# Fitting an antibody to a molybdopterin synthase sulfur carrier subunit

A phenylalanine stands out in the glycine-tipped tail of the target, the molybdopterin synthase sulfur carrier subunit from Flavobacterium. Structures and binding effects here are a model's predictions, not measurements.

Target: MTIQIFGNLNDVVNKPFAVTYPVSVGAFKAILLQHFPELRSMSFQIAIDRQMNEDETLLLTENNEIALLPPFSGG

Starting antibody Fv: VH: EVQLVESGGGLVQPGRSLRLSCAASGFTGSRTYRHWVRQVPGKGLEWVSGIDVKLGFVGYVKSVKGRFTISRDNAKNSLYLQMNSLRAEDTALYYCVKEDYDEETGRLSASWGQGTLVTVSS VL: DIQMTQSPSTLSASVGDRVTITCRASQSVYDELAWYQQKPGKAPKFLIYKASNLDRGTPSRFSGSGDGTEFSLTISSLQPDDFATYYCLESESSEPTFGQGTKVEIK

Co-folded model of the target and the binder:
Amino acid sequence: MTIQIFGNLNDVVNKPFAVTYPVSVGAFKAILLQHFPELRSMSFQIAIDRQMNEDETLLLTENNEIALLPPFSGG
Amino acid sequence: EVQLVESGGGLVQPGRSLRLSCAASGFTGSRTYRHWVRQVPGKGLEWVSGIDVKLGFVGYVKSVKGRFTISRDNAKNSLYLQMNSLRAEDTALYYCVKEDYDEETGRLSASWGQGTLVTVSS
Amino acid sequence: DIQMTQSPSTLSASVGDRVTITCRASQSVYDELAWYQQKPGKAPKFLIYKASNLDRGTPSRFSGSGDGTEFSLTISSLQPDDFATYYCLESESSEPTFGQGTKVEIK
């Protein structure tokens, strides 16, 4: 399973990191911020299976497509 | 210049469906976002749904999730909103919006259509 | 969910006045804040993106400032064309949220 990184987020999320599934979206974000602390000061969104997601309790599995995106609307 | 033409609005009973369409011309950015925004006459604005045209990522406001579906036809440069299980609170003027982001300059532009009226009433 | 609160709800002003409208977010939206102008019977007009960048068609008397949770739109010298309702919009979240609007009226 590949986590897709878009736009300027590639400048920060620039090395592999391990995730054990299943995992909640909230826990996934915590792991991400541990590996890439610079993200705490950046605006980004998470899409699950090509749908933007705000539900941190949603459970992710190996079958989900995960994407990190700059803000959905630029302004 | 970007021009947006909405269609498909009308009067329908609760529980029924409508499909809104928006044809767009012009493309000026590296990334294009399309949105539906609604406004009850005399009231404020509410974002309803959006799509990243190139990559197909979609989003919805909570009140329409599971009932509305945004889609596009890139060949026709057209945006759609399928609205199922309509409720009285969905009554509004629905605008289609096109945002073009130029990654080289960082410049954002946004264009709005004239709106199409949806009335959901017994 | 992010709540956006504009103040004041209505503002009475005269041509030539300096006008400031504020927008407060319930949590940080970084600089992901836009401003729109809307006149009755018309679609909203895009004014400012990323808190402070003027859209190409926005007169230079408009300026935006702020980041995080507090944002302002200022009109340095109000003109007759500026009597309208103004909306802020946050786009930090995946469900962008408009403020409730500020109506700028002639005094």

H: and L: mark the antibody's heavy and light chains, each numbered sequentially; unprefixed residues are the target's. Each mutant is compared with the parent sequence, the best design so far.

## H:E99V and L:Y30R

Problem: What do valine in CDR-H3 and arginine in CDR-L1 bring?

Solution: A predicted gain, and both enter the parent sequence. H:V99 trades a hydrogen bond to S73 for nonpolar contact with S73 and G74. L:R30 keeps tyrosine's contacts along R40 to S43 and adds a hydrogen bond to the M42 backbone. Either mutation could be responsible.

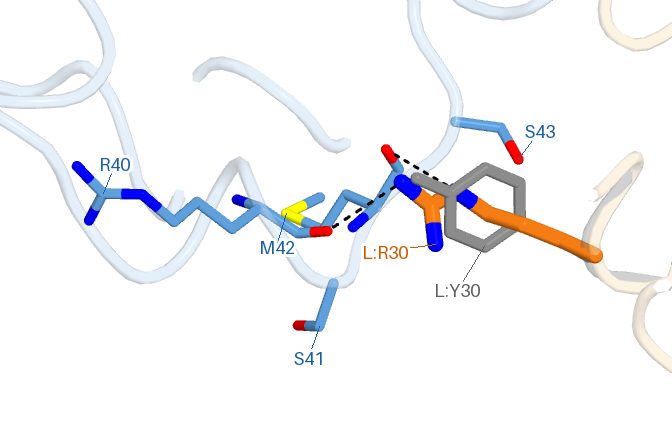
L:Y30R beside R40 to S43, with the old side chain gray, the new one orange and target residues blue. Each close-up shows one of several predicted models, with close polar atoms joined by dashes; the description keeps to bonds found in a majority of the models.

## H:Y33P and L:R30Q

Problem: How do proline in CDR-H1 and glutamine in CDR-L1 fare?

Solution: The mutant ranks far lower. H:P33 still meets F72 but loses S73. L:Q30 retains only the hydrogen bond to the R40 backbone, suggesting that this stretch prefers a longer side chain.

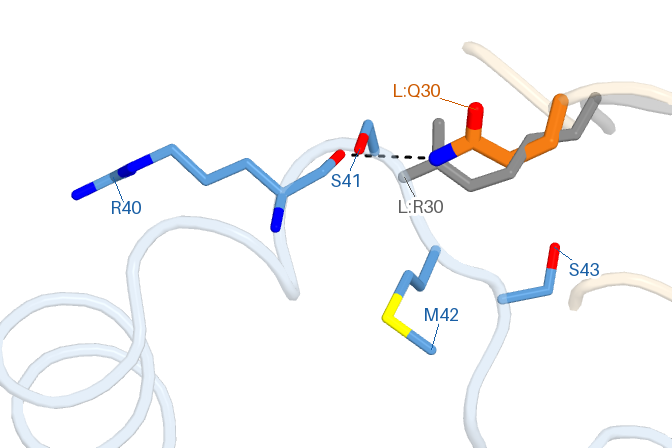
L:R30Q beside R40 to S43.

## H:F57I and L:P96L

Problem: What happens with branched hydrocarbons in CDR-H2 and CDR-L3?

Solution: The pair comes out ahead in the prediction and is carried forward. H:I57 gives up F6, A67 and F72, keeps A47, R50 and L69, and reaches M52. L:L96 rests against F72, where proline made no lasting contact. Enclosing that greasy ring plausibly helps.

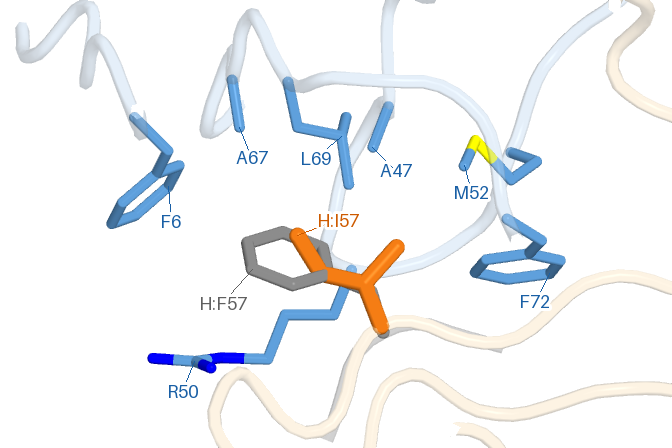
H:F57I among F6, A47, R50, M52, L69 and F72.

## H:V58P and L:A34V

Problem: Can CDR-H2 take a proline while CDR-L1 takes a valine?

Solution: The predicted loss is large. H:V58 forms backbone hydrogen bonds with R50 and M52. Proline, lacking an amide hydrogen, loses the R50 bond along with the Q51 contact, a likely cause. L:V34 touches G75 as alanine does.

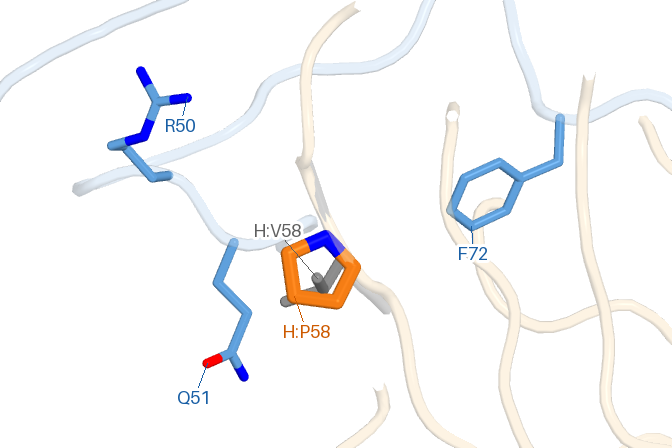
H:V58P near R50, Q51 and F72.

## H:G50I and H:L55Y

Problem: What comes of enlarging these CDR-H2 residues?

Solution: The predicted effect is negative. H:I50 presses against F72, which glycine only grazes, but H:W47 loses that ring and H:H35 its hydrogen bond to S73. H:Y55 keeps F6 and the backbone bond to R50 while losing L69.

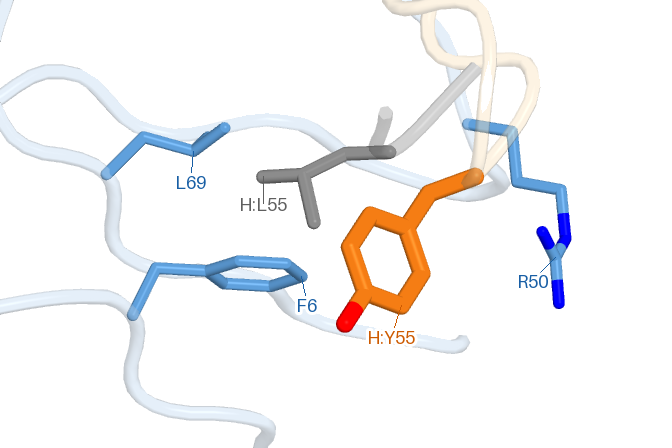
H:L55Y near F6, R50 and L69.

## H:I57V and L:S93T

Problem: Does trimming CDR-H2 and adding a methyl to CDR-L3 matter?

Solution: The mutant ranks about level, so the parent sequence stays. H:V57 preserves isoleucine's contacts and adds F72, while L:T93, like serine, only brushes the target. Both exchanges appear tolerated.

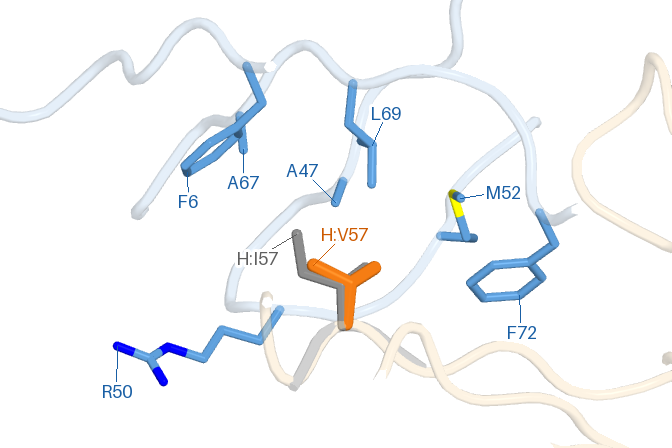
H:I57V among A47, R50, M52, L69 and F72.

## H:G50Y and H:I57A

Problem: What if one CDR-H2 residue grows while another shrinks?

Solution: This is expected to be a much weaker binder. H:Y50 reaches M52 and F72, but H:A57 loses A47 and L69. The antibody settles differently, with H:W47 parted from F72 and H:H35 no longer bonded to S73.

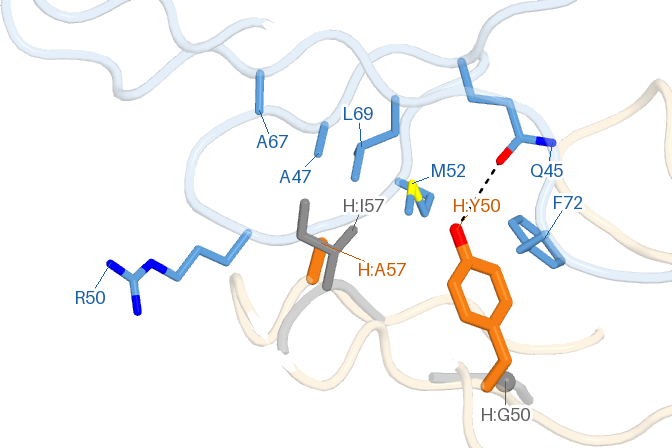
H:I57A and H:G50Y near A47, M52, L69 and F72.

## H:G50A and H:I57T

Problem: How do alanine and threonine compare at those positions?

Solution: They come out behind in the prediction. The more polar H:T57 loses A47 and R50. H:A50 meets F72, while H:W47 and H:D52 lose it. Every replacement for H:G50 coincides with H:W47 leaving the ring, so glycine probably provides needed room.

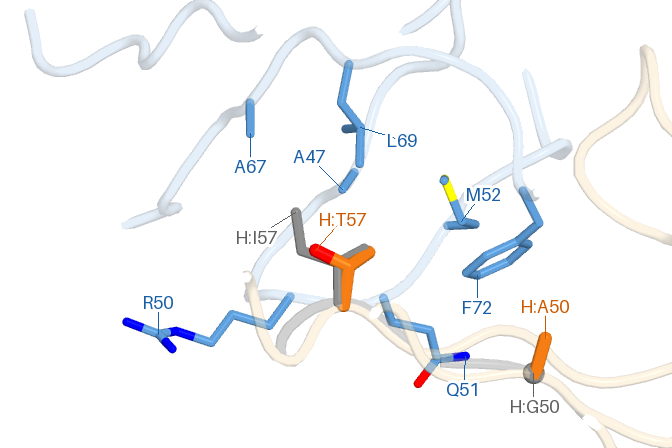
H:I57T and H:G50A near A47, R50, M52, L69 and F72.

## L:K50R and L:L96Y

Problem: What do arginine in CDR-L2 and tyrosine in CDR-L3 do?

Solution: The predicted effect is strongly negative. L:R50 loses lysine's glancing contact with G75. L:Y96 keeps F72, bonds to its backbone and reaches G74, yet H:W47 loses F72. Tyrosine may crowd the pocket, though the added contacts leave so large a drop poorly explained.

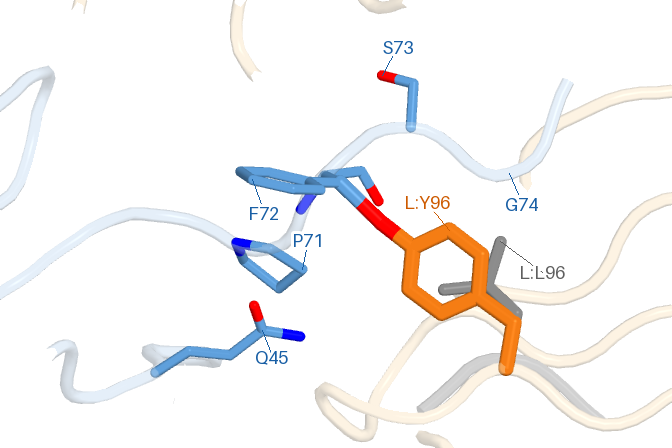
L:L96Y beside P71, F72, S73 and G74.

## L:Y49M and L:S91G

Problem: What follows from a framework methionine and a CDR-L3 glycine?

Solution: The mutant ranks lower. L:M49 skims G75 as tyrosine does. L:G91 has no side chain to support S73, which also loses H:Y33 and H:H35, so the tail may be less securely seated.

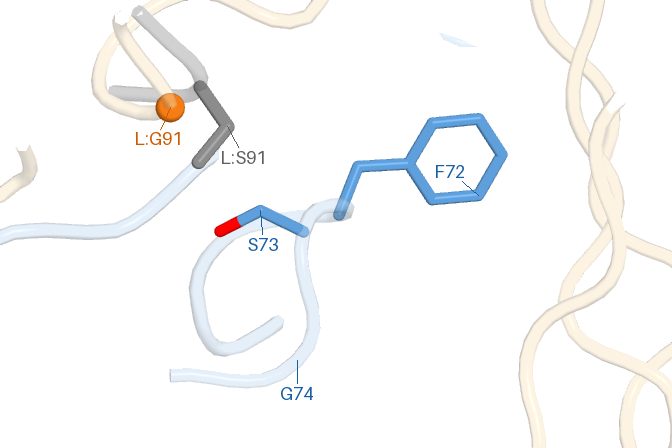
L:S91G beside F72, S73 and G74.

## H:R31K and L:E32R

Problem: What about lysine in CDR-H1 with a charge reversal in CDR-L1?

Solution: This is expected to be a stronger binder and becomes the parent sequence. L:E32 makes no lasting contact, whereas L:R32 lies against P71 and hydrogen-bonds to the P71 and F72 backbone. Arginine can donate to carbonyls as glutamate cannot. Neither H:R31 nor H:K31 engages the target, making L:E32R the likelier contributor, although it is not tested alone.

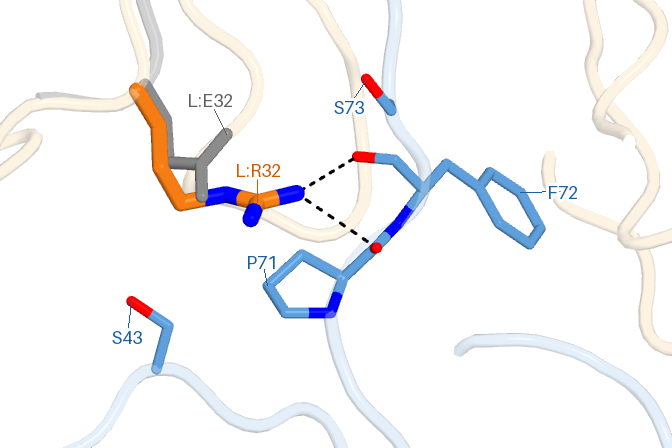
L:E32R beside S43, P71, F72 and S73.

## H:I57R and L:S93E

Problem: How do new charges in CDR-H2 and CDR-L3 fare?

Solution: The mutant falls far behind in the prediction. No reliable binding arrangement emerges, so contacts cannot explain the result. Conceivably, arginine suits neither the nonpolar A47, M52 and L69 nor the positive R50. L:S93E, at the interface's edge, may also contribute.

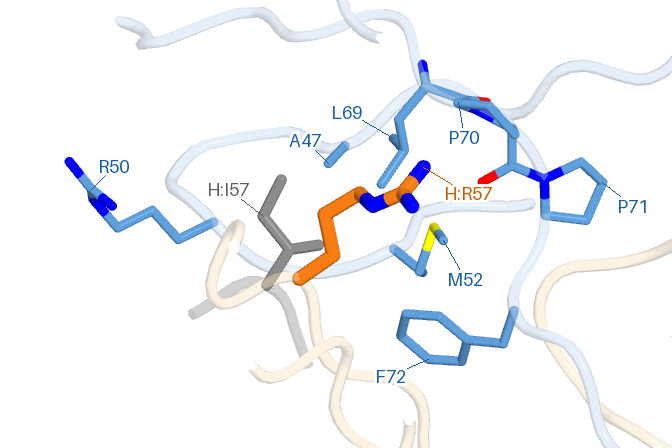
H:I57R, overlaid on the parent sequence's pose, near A47, R50, M52 and L69.

## L:R32T and L:A34M

Problem: What results from shortening one CDR-L1 side chain and lengthening another?

Solution: A large predicted loss. L:T32 surrenders the hydrogen bonds to P71 and F72 and merely grazes S43. L:M34 touches G74 as well as G75, but that apparently does not compensate, and L:R30 loses its bonds to S41 and S43.

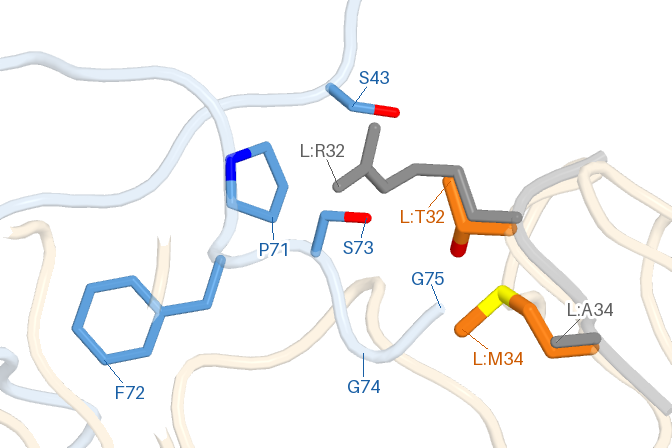
L:R32T and L:A34M near S43 and P71 to G75.

## L:S91T and L:E95Q

Problem: What do these conservative CDR-L3 mutations achieve?

Solution: The predicted effect is negative. L:Q95 removes a like charge near E54, which should be favorable. However, L:T91 contacts G74 instead of S73, and L:R32 leaves the P71 and F72 backbone for S43. That rearrangement may outweigh any electrostatic relief.

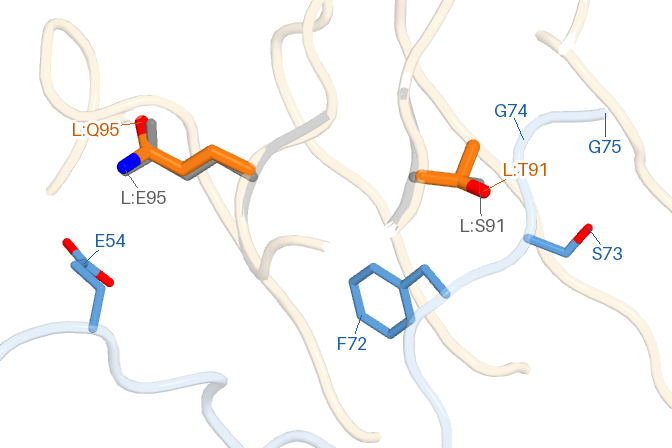
L:S91T and L:E95Q with E54 and F72 to G75.

## H:H35T and H:V99L

Problem: How does threonine in CDR-H1 combine with leucine in CDR-H3?

Solution: The pair ranks much lower. H:T35 loses histidine's contact with F72 and its hydrogen bond to the S73 backbone. H:L99 meets F72 instead of S73 and G74, and the antibody repositions, suggesting a disrupted tail pocket.

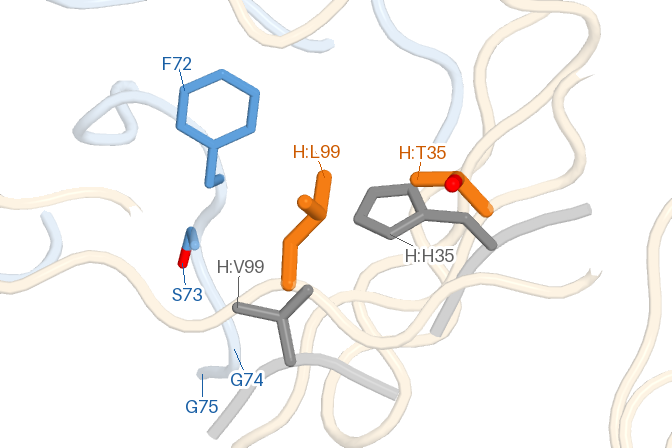
H:V99L and H:H35T beside F72 to G75.

## What the target wants

The best design combines H:R31K, H:F57I, H:E99V, L:Y30R, L:E32R and L:P96L. It ranks far above the start, with a confidently predicted interface.

Final design: VH: EVQLVESGGGLVQPGRSLRLSCAASGFTGSKTYRHWVRQVPGKGLEWVSGIDVKLGIVGYVKSVKGRFTISRDNAKNSLYLQMNSLRAEDTALYYCVKVDYDEETGRLSASWGQGTLVTVSS VL: DIQMTQSPSTLSASVGDRVTITCRASQSVRDRLAWYQQKPGKAPKFLIYKASNLDRGTPSRFSGSGDGTEFSLTISSLQPDDFATYYCLESESSELTFGQGTKVEIK

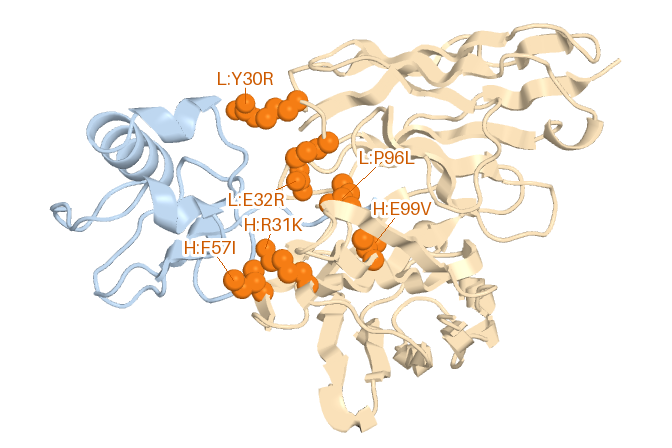
The final complex, with the target pale blue, the binder pale orange and side chains changed from the start as orange spheres.

The predictions favor a snug pocket for the tail. H:Y33, H:H35, H:W47 and L:L96 surround F72 with rings and hydrocarbon, while H:G50 leaves room. Compact H:V99, L:S91 and L:A34 line S73 to G75.

They also favor hydrogen bonds to exposed target backbone: arginine at L:30 for R40 to M42, arginine at L:32 for P71 and F72, and histidine at H:35 for S73. The patch of A47, M52 and L69 suits isoleucine or valine at H:57, beside the backbone pairing of H:V58. L:E92 and L:S94 supply polar contacts to S43, Q45 and E54.

Because mutations come in pairs, individual effects remain inferences. The predictions argue against proline at H:33 or H:58, a side chain at H:50, tiny, polar or charged residues at H:57, shorter replacements for either CDR-L1 arginine, and further bulk around the tail.